# Designing a minibinder against an archaeal N-acetyltransferase

This site on an archaeal N-acetyltransferase poses a mixed chemical problem. Hydrophobic side chains on its strands and helix lie beside loops rich in arginine, aspartate and serine. A binder must cover the nonpolar surface while compensating polar groups for the water they lose.

The target sequence is: MLPPPERASSSDPRGSHSDRSPAGRGRRSSDGSDCLFTIKAEVPDVETYLRLRESAGMRPRTVSGASKGLGSELFSVILRLEDTGQAVGMGRVVGDGGTVFHICDMAVEELWQRRGGGSMIMDSLMDYIAREASPNSYINLMADVGGFYEKWGFKPTLPNSRGMSLRLSGE

The starting minibinder, 84 residues long, is: GYEIILRKSIVEENGKKFLYLYVALKKEDDGEVEIKFAWSGVEVPKDLSEEERKEALKRLLERLVEKLKDKLDEEDIEELYKKV

Computed backbone of the complex, before any changes:
Amino acid sequence: MLPPPERASSSDPRGSHSDRSPAGRGRRSSDGSDCLFTIKAEVPDVETYLRLRESAGMRPRTVSGASKGLGSELFSVILRLEDTGQAVGMGRVVGDGGTVFHICDMAVEELWQRRGGGSMIMDSLMDYIAREASPNSYINLMADVGGFYEKWGFKPTLPNSRGMSLRLSGE
Amino acid sequence: GYEIILRKSIVEENGKKFLYLYVALKKEDDGEVEIKFAWSGVEVPKDLSEEERKEALKRLLERLVEKLKDKLDEEDIEELYKKV
């Protein structure tokens, strides 16, 4: 999988976009940062979930909503720094487990973006879906940027259909 | 055991060009998947020649092998050098 600049989540990104900031100890030109990461199937706790969304520049969720929703997904992974164990990214698949699979909460902390984490998270989610989906299953996501999700075969729904969304006010 | 994955990419950003190398160790056991990966990158000239690209990839691989040496055996390392 190509390691492009990591961009915002599948649900509604707006990662602040600082280039190369994780290389603060080394310099951008010579110090590509050799951090070791682990991705494992894991459901984040509420505090970690909310922090990762905020750190990735995503719209907030409430504690109440996260408490109800986490654990109800089909599949979830957490990206961690190997040395410290710190959670620095996540990705989730929700749906019915048979016909509809929605990828959401794709988040990588700004400091760790552009280091392949988002691509490796996506690889993990797509591996799960490939094992579980039946023929003709529908897999979707809401992409804020172009050029990233197409690597796994995603295409805009237009002109054949129109994606629709509603945001509830209050945050 | 585990599967070893190597990926290369070139990214341009803010008028600068970067070459990246990724090594991932993927282990699947009882339906659980664990991936450990590291990456290394370097800024490269905009007019990167094929020879310069290969040299840069070898240097990046040396850094990654050092980072991952306690997780790779010598045969794995030899295979990685063949792939760059």

All structures and binding outcomes here are computed, not measured. Each mutant is built on and compared with the template, meaning the best design so far.

## 1. F37Q

Introduced into this binder, F37Q is a predicted setback for binding. Binder Phe37, on strand 3, pairs its backbone with target Phe37 and nestles against that residue and target Ile39, Leu79, Gly116 and Met120. The mutant cannot be placed reliably, plausibly because a polar amide suits this hydrophobic patch poorly.

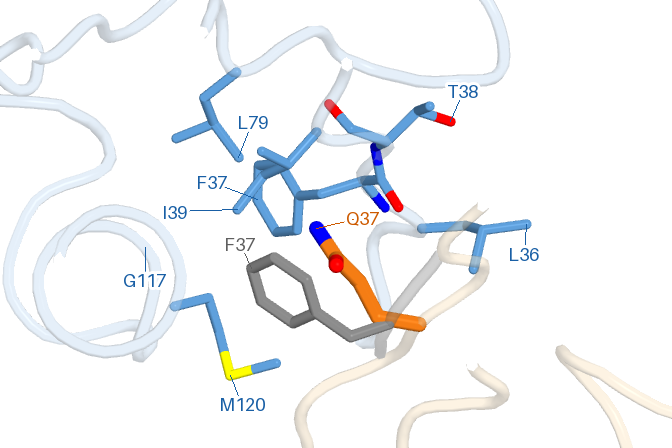
F37Q overlaid on the template pose, with the old side chain gray, the new one orange, and target residues including Phe37, Ile39 and Met120 blue. In every panel, a dashed line is a polar contact in that particular model; some don't hold up in repeat predictions, and the text doesn't count them.

## 2. W39F

For W39F, the predicted change in binding is negligible. Strand 3's Trp39 touches target Gly32 and Arg115, hydrogen-bonding to the latter's backbone. In a shifted pose, phenylalanine still touches Arg115 and pairs backbones with target Cys35, perhaps an even trade. The template stays.

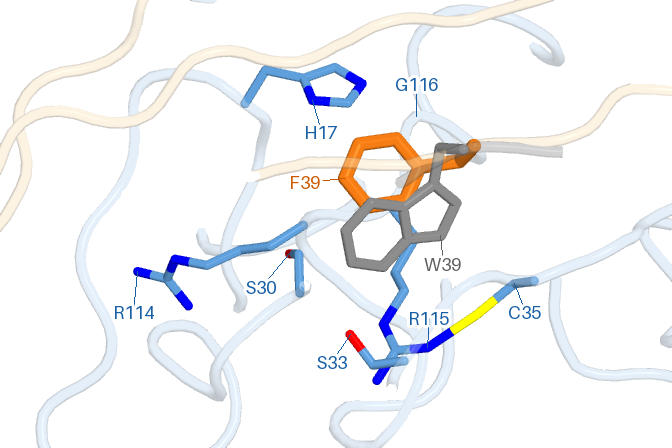
W39F beside target Cys35 and Arg115.

## 3. E13D

The E13D mutant's affinity is estimated to be lower than the template's. Glu13, on binder strand 1, forms a salt bridge with target Arg114. Aspartate keeps the charge but is one methylene shorter, and no dependable complex emerges, suggesting that reach matters.

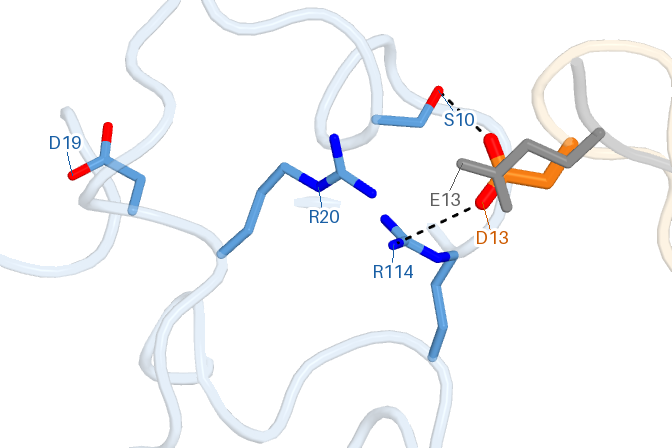
E13D near target Arg20 and Arg114.

## 4. Y22V, I35L, R63K

The sequence containing Y22V, I35L and R63K is expected to bind more loosely. In the template, Tyr22 (strand 2) touches target Gly116, Ile35 (strand 3) meets target Ile39 and Met120, and Arg63 (helix 1) salt-bridges target Asp34. The mutant's placement is uncertain, and no single change can be blamed.

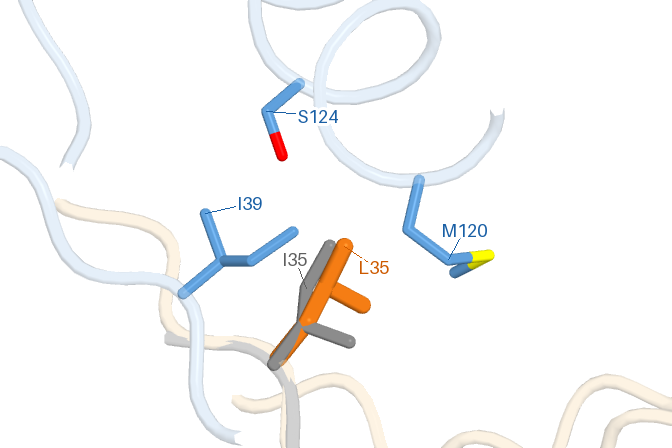
I35L with target Ile39, Met120 and Ser124.

## 5. Y20E

In the Y20E mutant, predicted recognition of the target is better. Tyr20, on binder strand 2, only grazes target Pro3, whereas glutamate forms a salt bridge with target Arg28, a likely source of the gain. Binder Phe18 also meets Arg28, and Trp39 pairs backbones with target Cys35, although Lys67 loses its hydrogen bond to target Asp34. This mutant becomes the template.

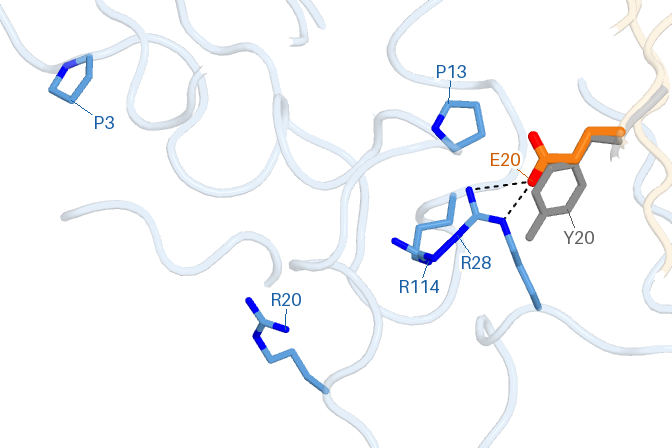
Y20E among target Pro3, Arg28 and Arg114.

## 6. W39F

Introduced into the new template, W39F is predicted to be neutral. Either ring rests against target Arg115, which may be why losing contact with target Ser33 and Cys35 costs little. The template keeps tryptophan.

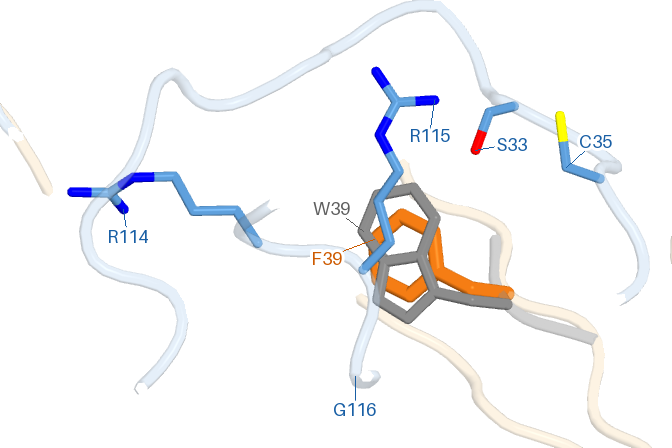
W39F with target Ser33, Cys35 and Arg115.

## 7. F18W, K26E, R63K

For F18W, K26E and R63K together, the computed change in binding is a decrease. On binder strand 2, Trp18 loses the contact with target Arg28, and Glu26 replaces a salt bridge to target Asp127 with presumably repulsive like charges. Binder Lys63 scarcely reaches target Asp34, formerly a salt-bridge partner. Any of these losses could contribute.

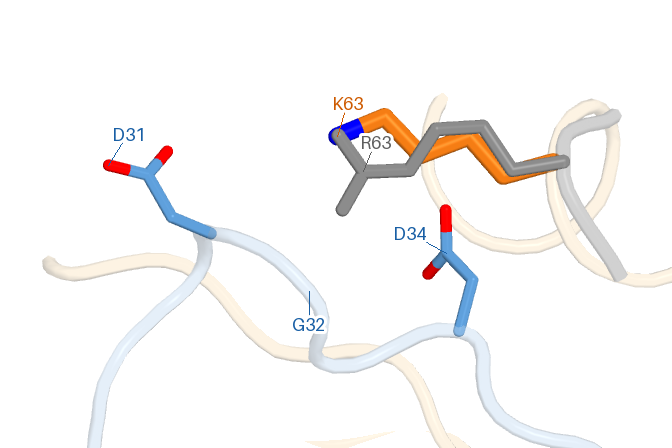
R63K near target Asp31, Gly32 and Asp34.

## 8. W39F, S40A, K71Y

With W39F, S40A and K71Y, affinity is estimated to be higher than the template's. Tyr71, in a binder loop, hydrogen-bonds to target Glu82, where lysine had no lasting partner, and binder Leu68 gains contact with target Leu36. Phe39 keeps target Cys35 and Arg115, while Ala40 gives up a hydrogen bond to target Asp34. Tyrosine may supply the gain, but it is not tested alone. All three changes carry forward.

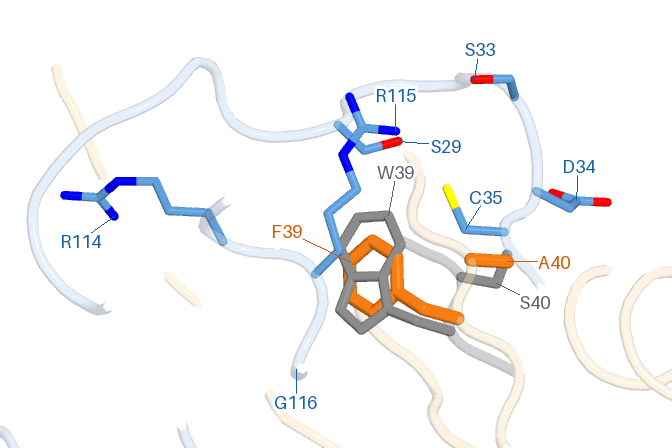
W39F and S40A beside target Asp34, Cys35 and Arg115.

## 9. A24Y

The sequence containing A24Y is predicted to bind far more loosely. Both residues at this strand 2 position touch target Met120, and binder Arg63 loses contact with target Asp34. The contacts hardly explain so large a drop, though the bulky ring may crowd the interface.

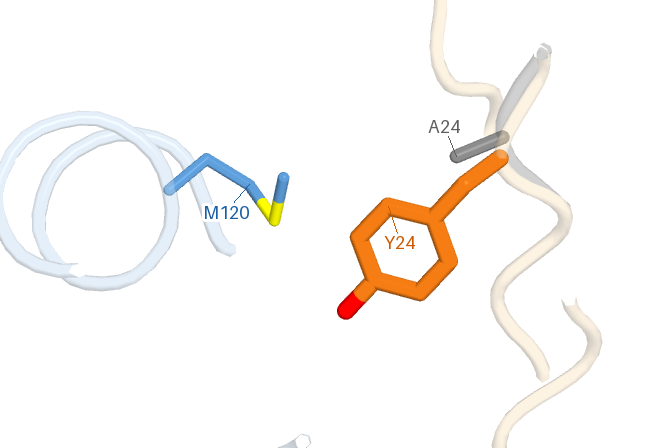
A24Y against target Met120, with the template overlaid on the mutant's pose.

## 10. K26N, I35M, K67Y

With K26N, I35M and K67Y, modelled recognition is much poorer. The template's Lys26 salt-bridges target Asp127, its Ile35 pairs backbones with target Ile39, and its Lys67, on helix 1, touches target Asp34. The mutant has no trustworthy pose. Removing positive charges near aspartates could hurt, as could losing a strand-favoring isoleucine.

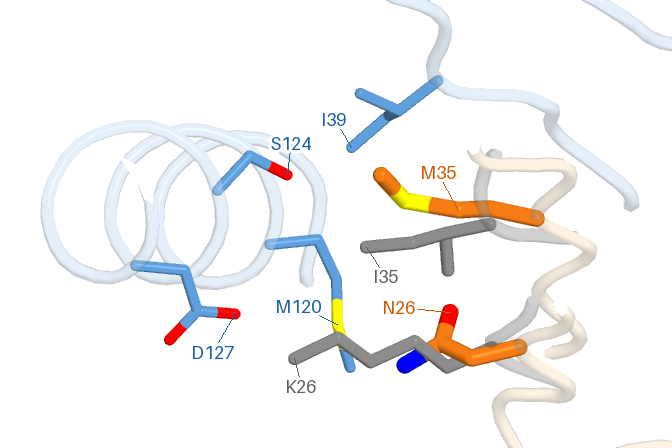
I35M and K26N overlaid on the template pose, near target Ile39, Met120 and Asp127.

## 11. E34F

Introduced alone, E34F is a large predicted setback. Glu34, on binder strand 3, lies against target Lys40. Phenylalanine removes a negative charge beside that lysine, a possible cause, though the mutant's geometry is too uncertain to tell.

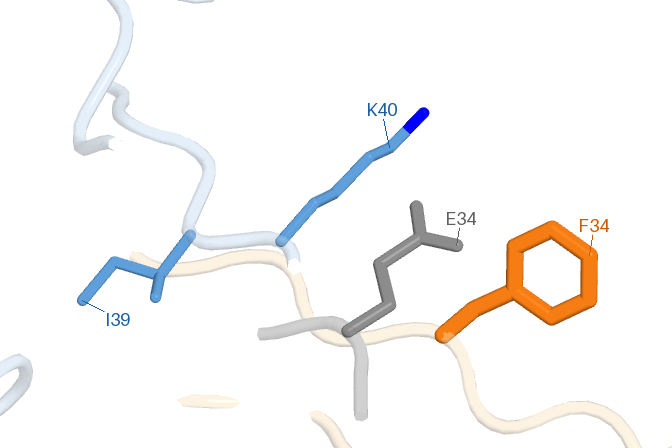
E34F overlaid on the template pose, beside target Ile39 and Lys40.

## 12. E13P, I35R, F39L

For E13P, I35R and F39L, the computed change in binding is a steep decrease. The template's Glu13 bridges target Arg28 and Arg114, which proline cannot do. Arginine brings charge to the strand pairing at target Ile39, and leucine removes the ring lying against target Arg115. Without a reliable complex, all three remain suspects.

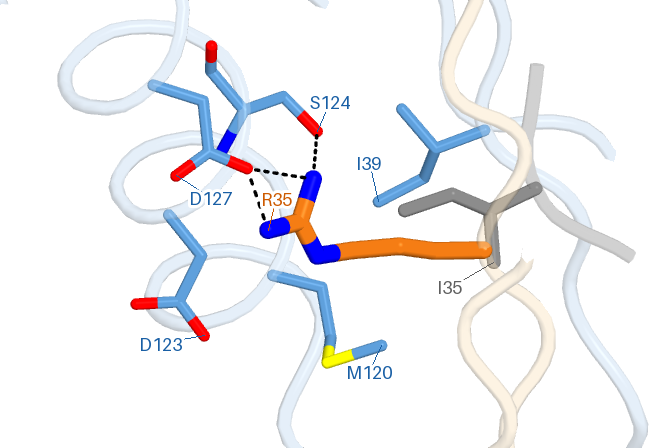
I35R near target Ile39, Met120 and Asp123.

## 13. E13Y, K36Q, F37L

The affinity of the E13Y, K36Q and F37L mutant is estimated to be far below the template's. These changes remove Glu13's charge beside the target arginines, Lys36's charge beside target Glu82, and the ring covering the hydrophobic patch. No convincing pose results, and their effects cannot be separated.

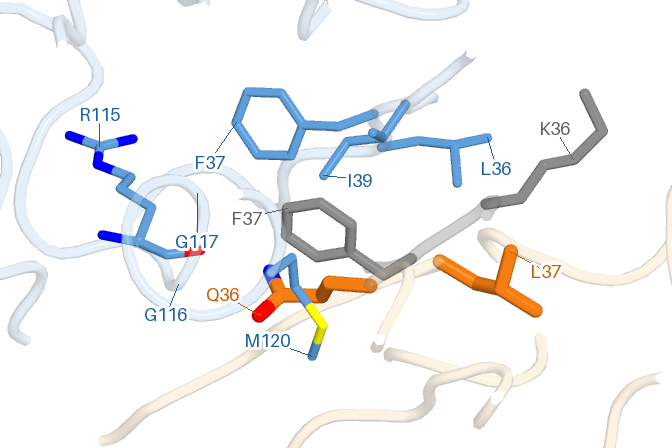
F37L and K36Q overlaid on the template pose, with target Leu36, Phe37 and Met120.

## 14. F18Q, K36A, F39Q

The sequence containing F18Q, K36A and F39Q is expected to bind much more loosely. The template's two rings lie against target Arg28 and Arg115, and its Lys36, on strand 3, salt-bridges target Glu82. The mutant's position is unresolved. Aromatic faces suit arginine's flat cationic group, so losing them may compound the missing charge.

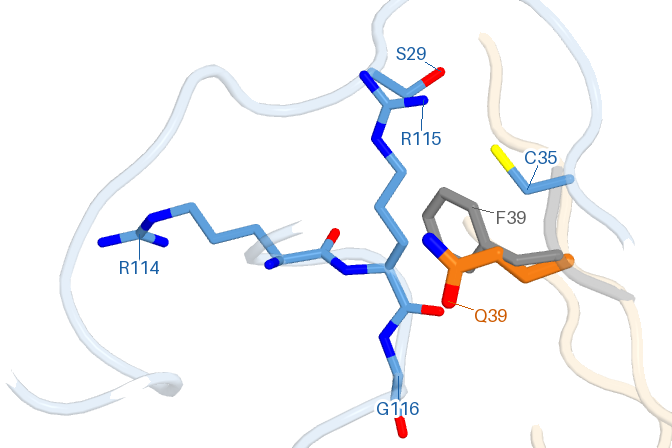
F39Q overlaid on the template pose, near target Ser29, Cys35 and Arg115.

## 15. F39W, A40S, K67R

With F39W, A40S and K67R, predicted recognition is better. Binder Arg67 adds salt bridges to target Asp34 and Asp83. Trp39 keeps phenylalanine's partners, Ser40 hydrogen-bonds to the backbone of target Gly32 and Ser33, and neighboring Gly41 pairs with Gly32. Together these apparently outweigh contacts lost by binder Arg63 and Leu68. All three changes enter the template.

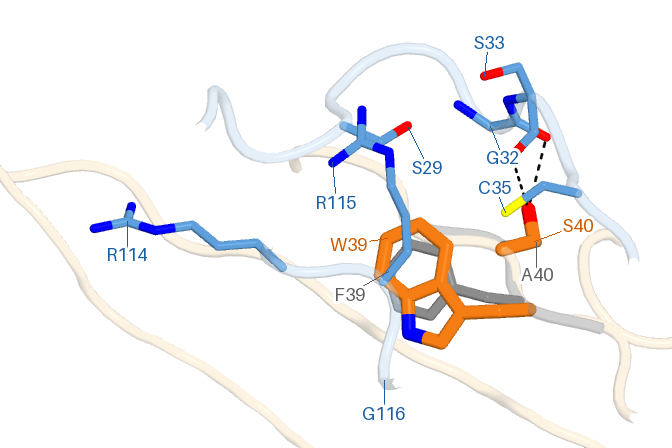
F39W and A40S beside target Gly32, Ser33 and Arg115.

## 16. Y22L

Introduced into this template, Y22L is a predicted improvement. Tyrosine touches target Met120, while leucine also reaches target Gly116, suggesting that a compact aliphatic group fits better. Nearby, binder Ser40 and Gly41 bond to target Ser30, while hydrogen bonds to target Cys35 and from Ser40 to target Gly32 disappear. Leucine is kept.

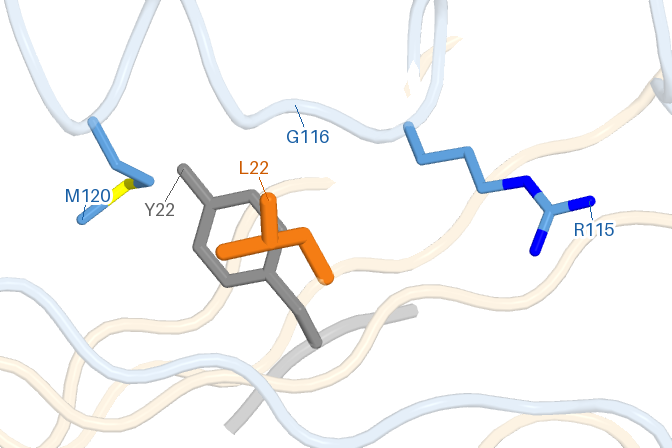
Y22L with target Arg115, Gly116 and Met120.

## 17. E13V, I35V, R63K

For E13V, I35V and R63K, the predicted change in binding is a decrease. Binder Val13 cannot salt-bridge target Arg28, and binder Phe18, Glu20 and Trp39 also lose interactions with it. Val35 keeps its backbone pairing but no longer reaches target Met120. A new bridge from Lys63 to target Asp31 seems insufficient compensation.

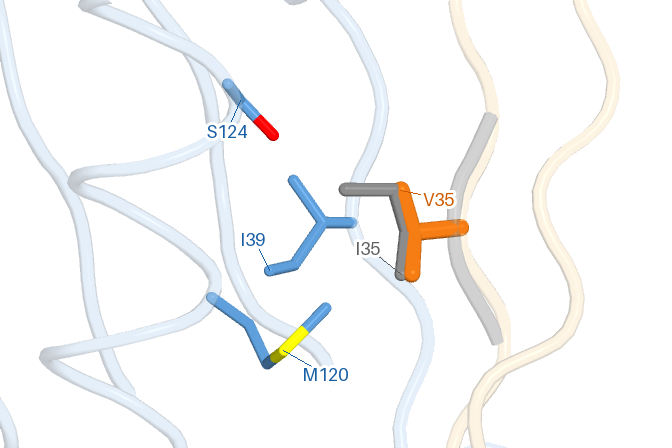
I35V near target Ile39, Met120 and Ser124.

## What this target wants

The best design is mutant 16, which differs from the start by Y20E, Y22L, K67R and K71Y. Its interface is modelled with confidence, and its predicted binding is far better.

Its sequence is: GYEIILRKSIVEENGKKFLELLVALKKEDDGEVEIKFAWSGVEVPKDLSEEERKEALKRLLERLVERLKDYLDEEDIEELYKKV

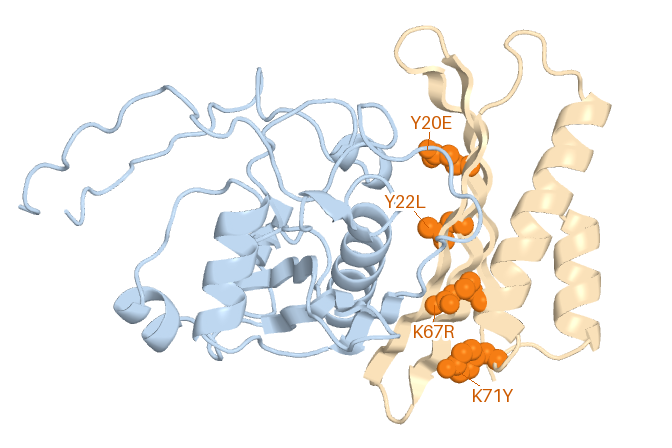
The final complex, with the target pale blue, the binder pale orange and side chains that differ from the start as orange spheres.

The predictions favor a binder strand that pairs with the target's through positions 35 and 37, with phenylalanine at 37 covering the hydrophobic patch. Beside target Met120, they prefer modest nonpolar side chains: leucine at 22 and alanine at 24. At 39, either tryptophan or phenylalanine suits target Arg115.

Around this core, they favor complementary charge: binder Glu13 and Glu20 toward target Arg28, and binder Glu34 beside target Lys40. Binder Lys26, Lys36 and Arg67 meet target Asp127, Glu82 and Asp83, respectively, although support for these, as for binder Phe18 and Ile35, comes only from combined changes.

The predictions disfavor a polar amide at 37, a shortened acid at 13, and bulky rings at 24 or 34. Negative charge facing target Asp127 is probably also best avoided.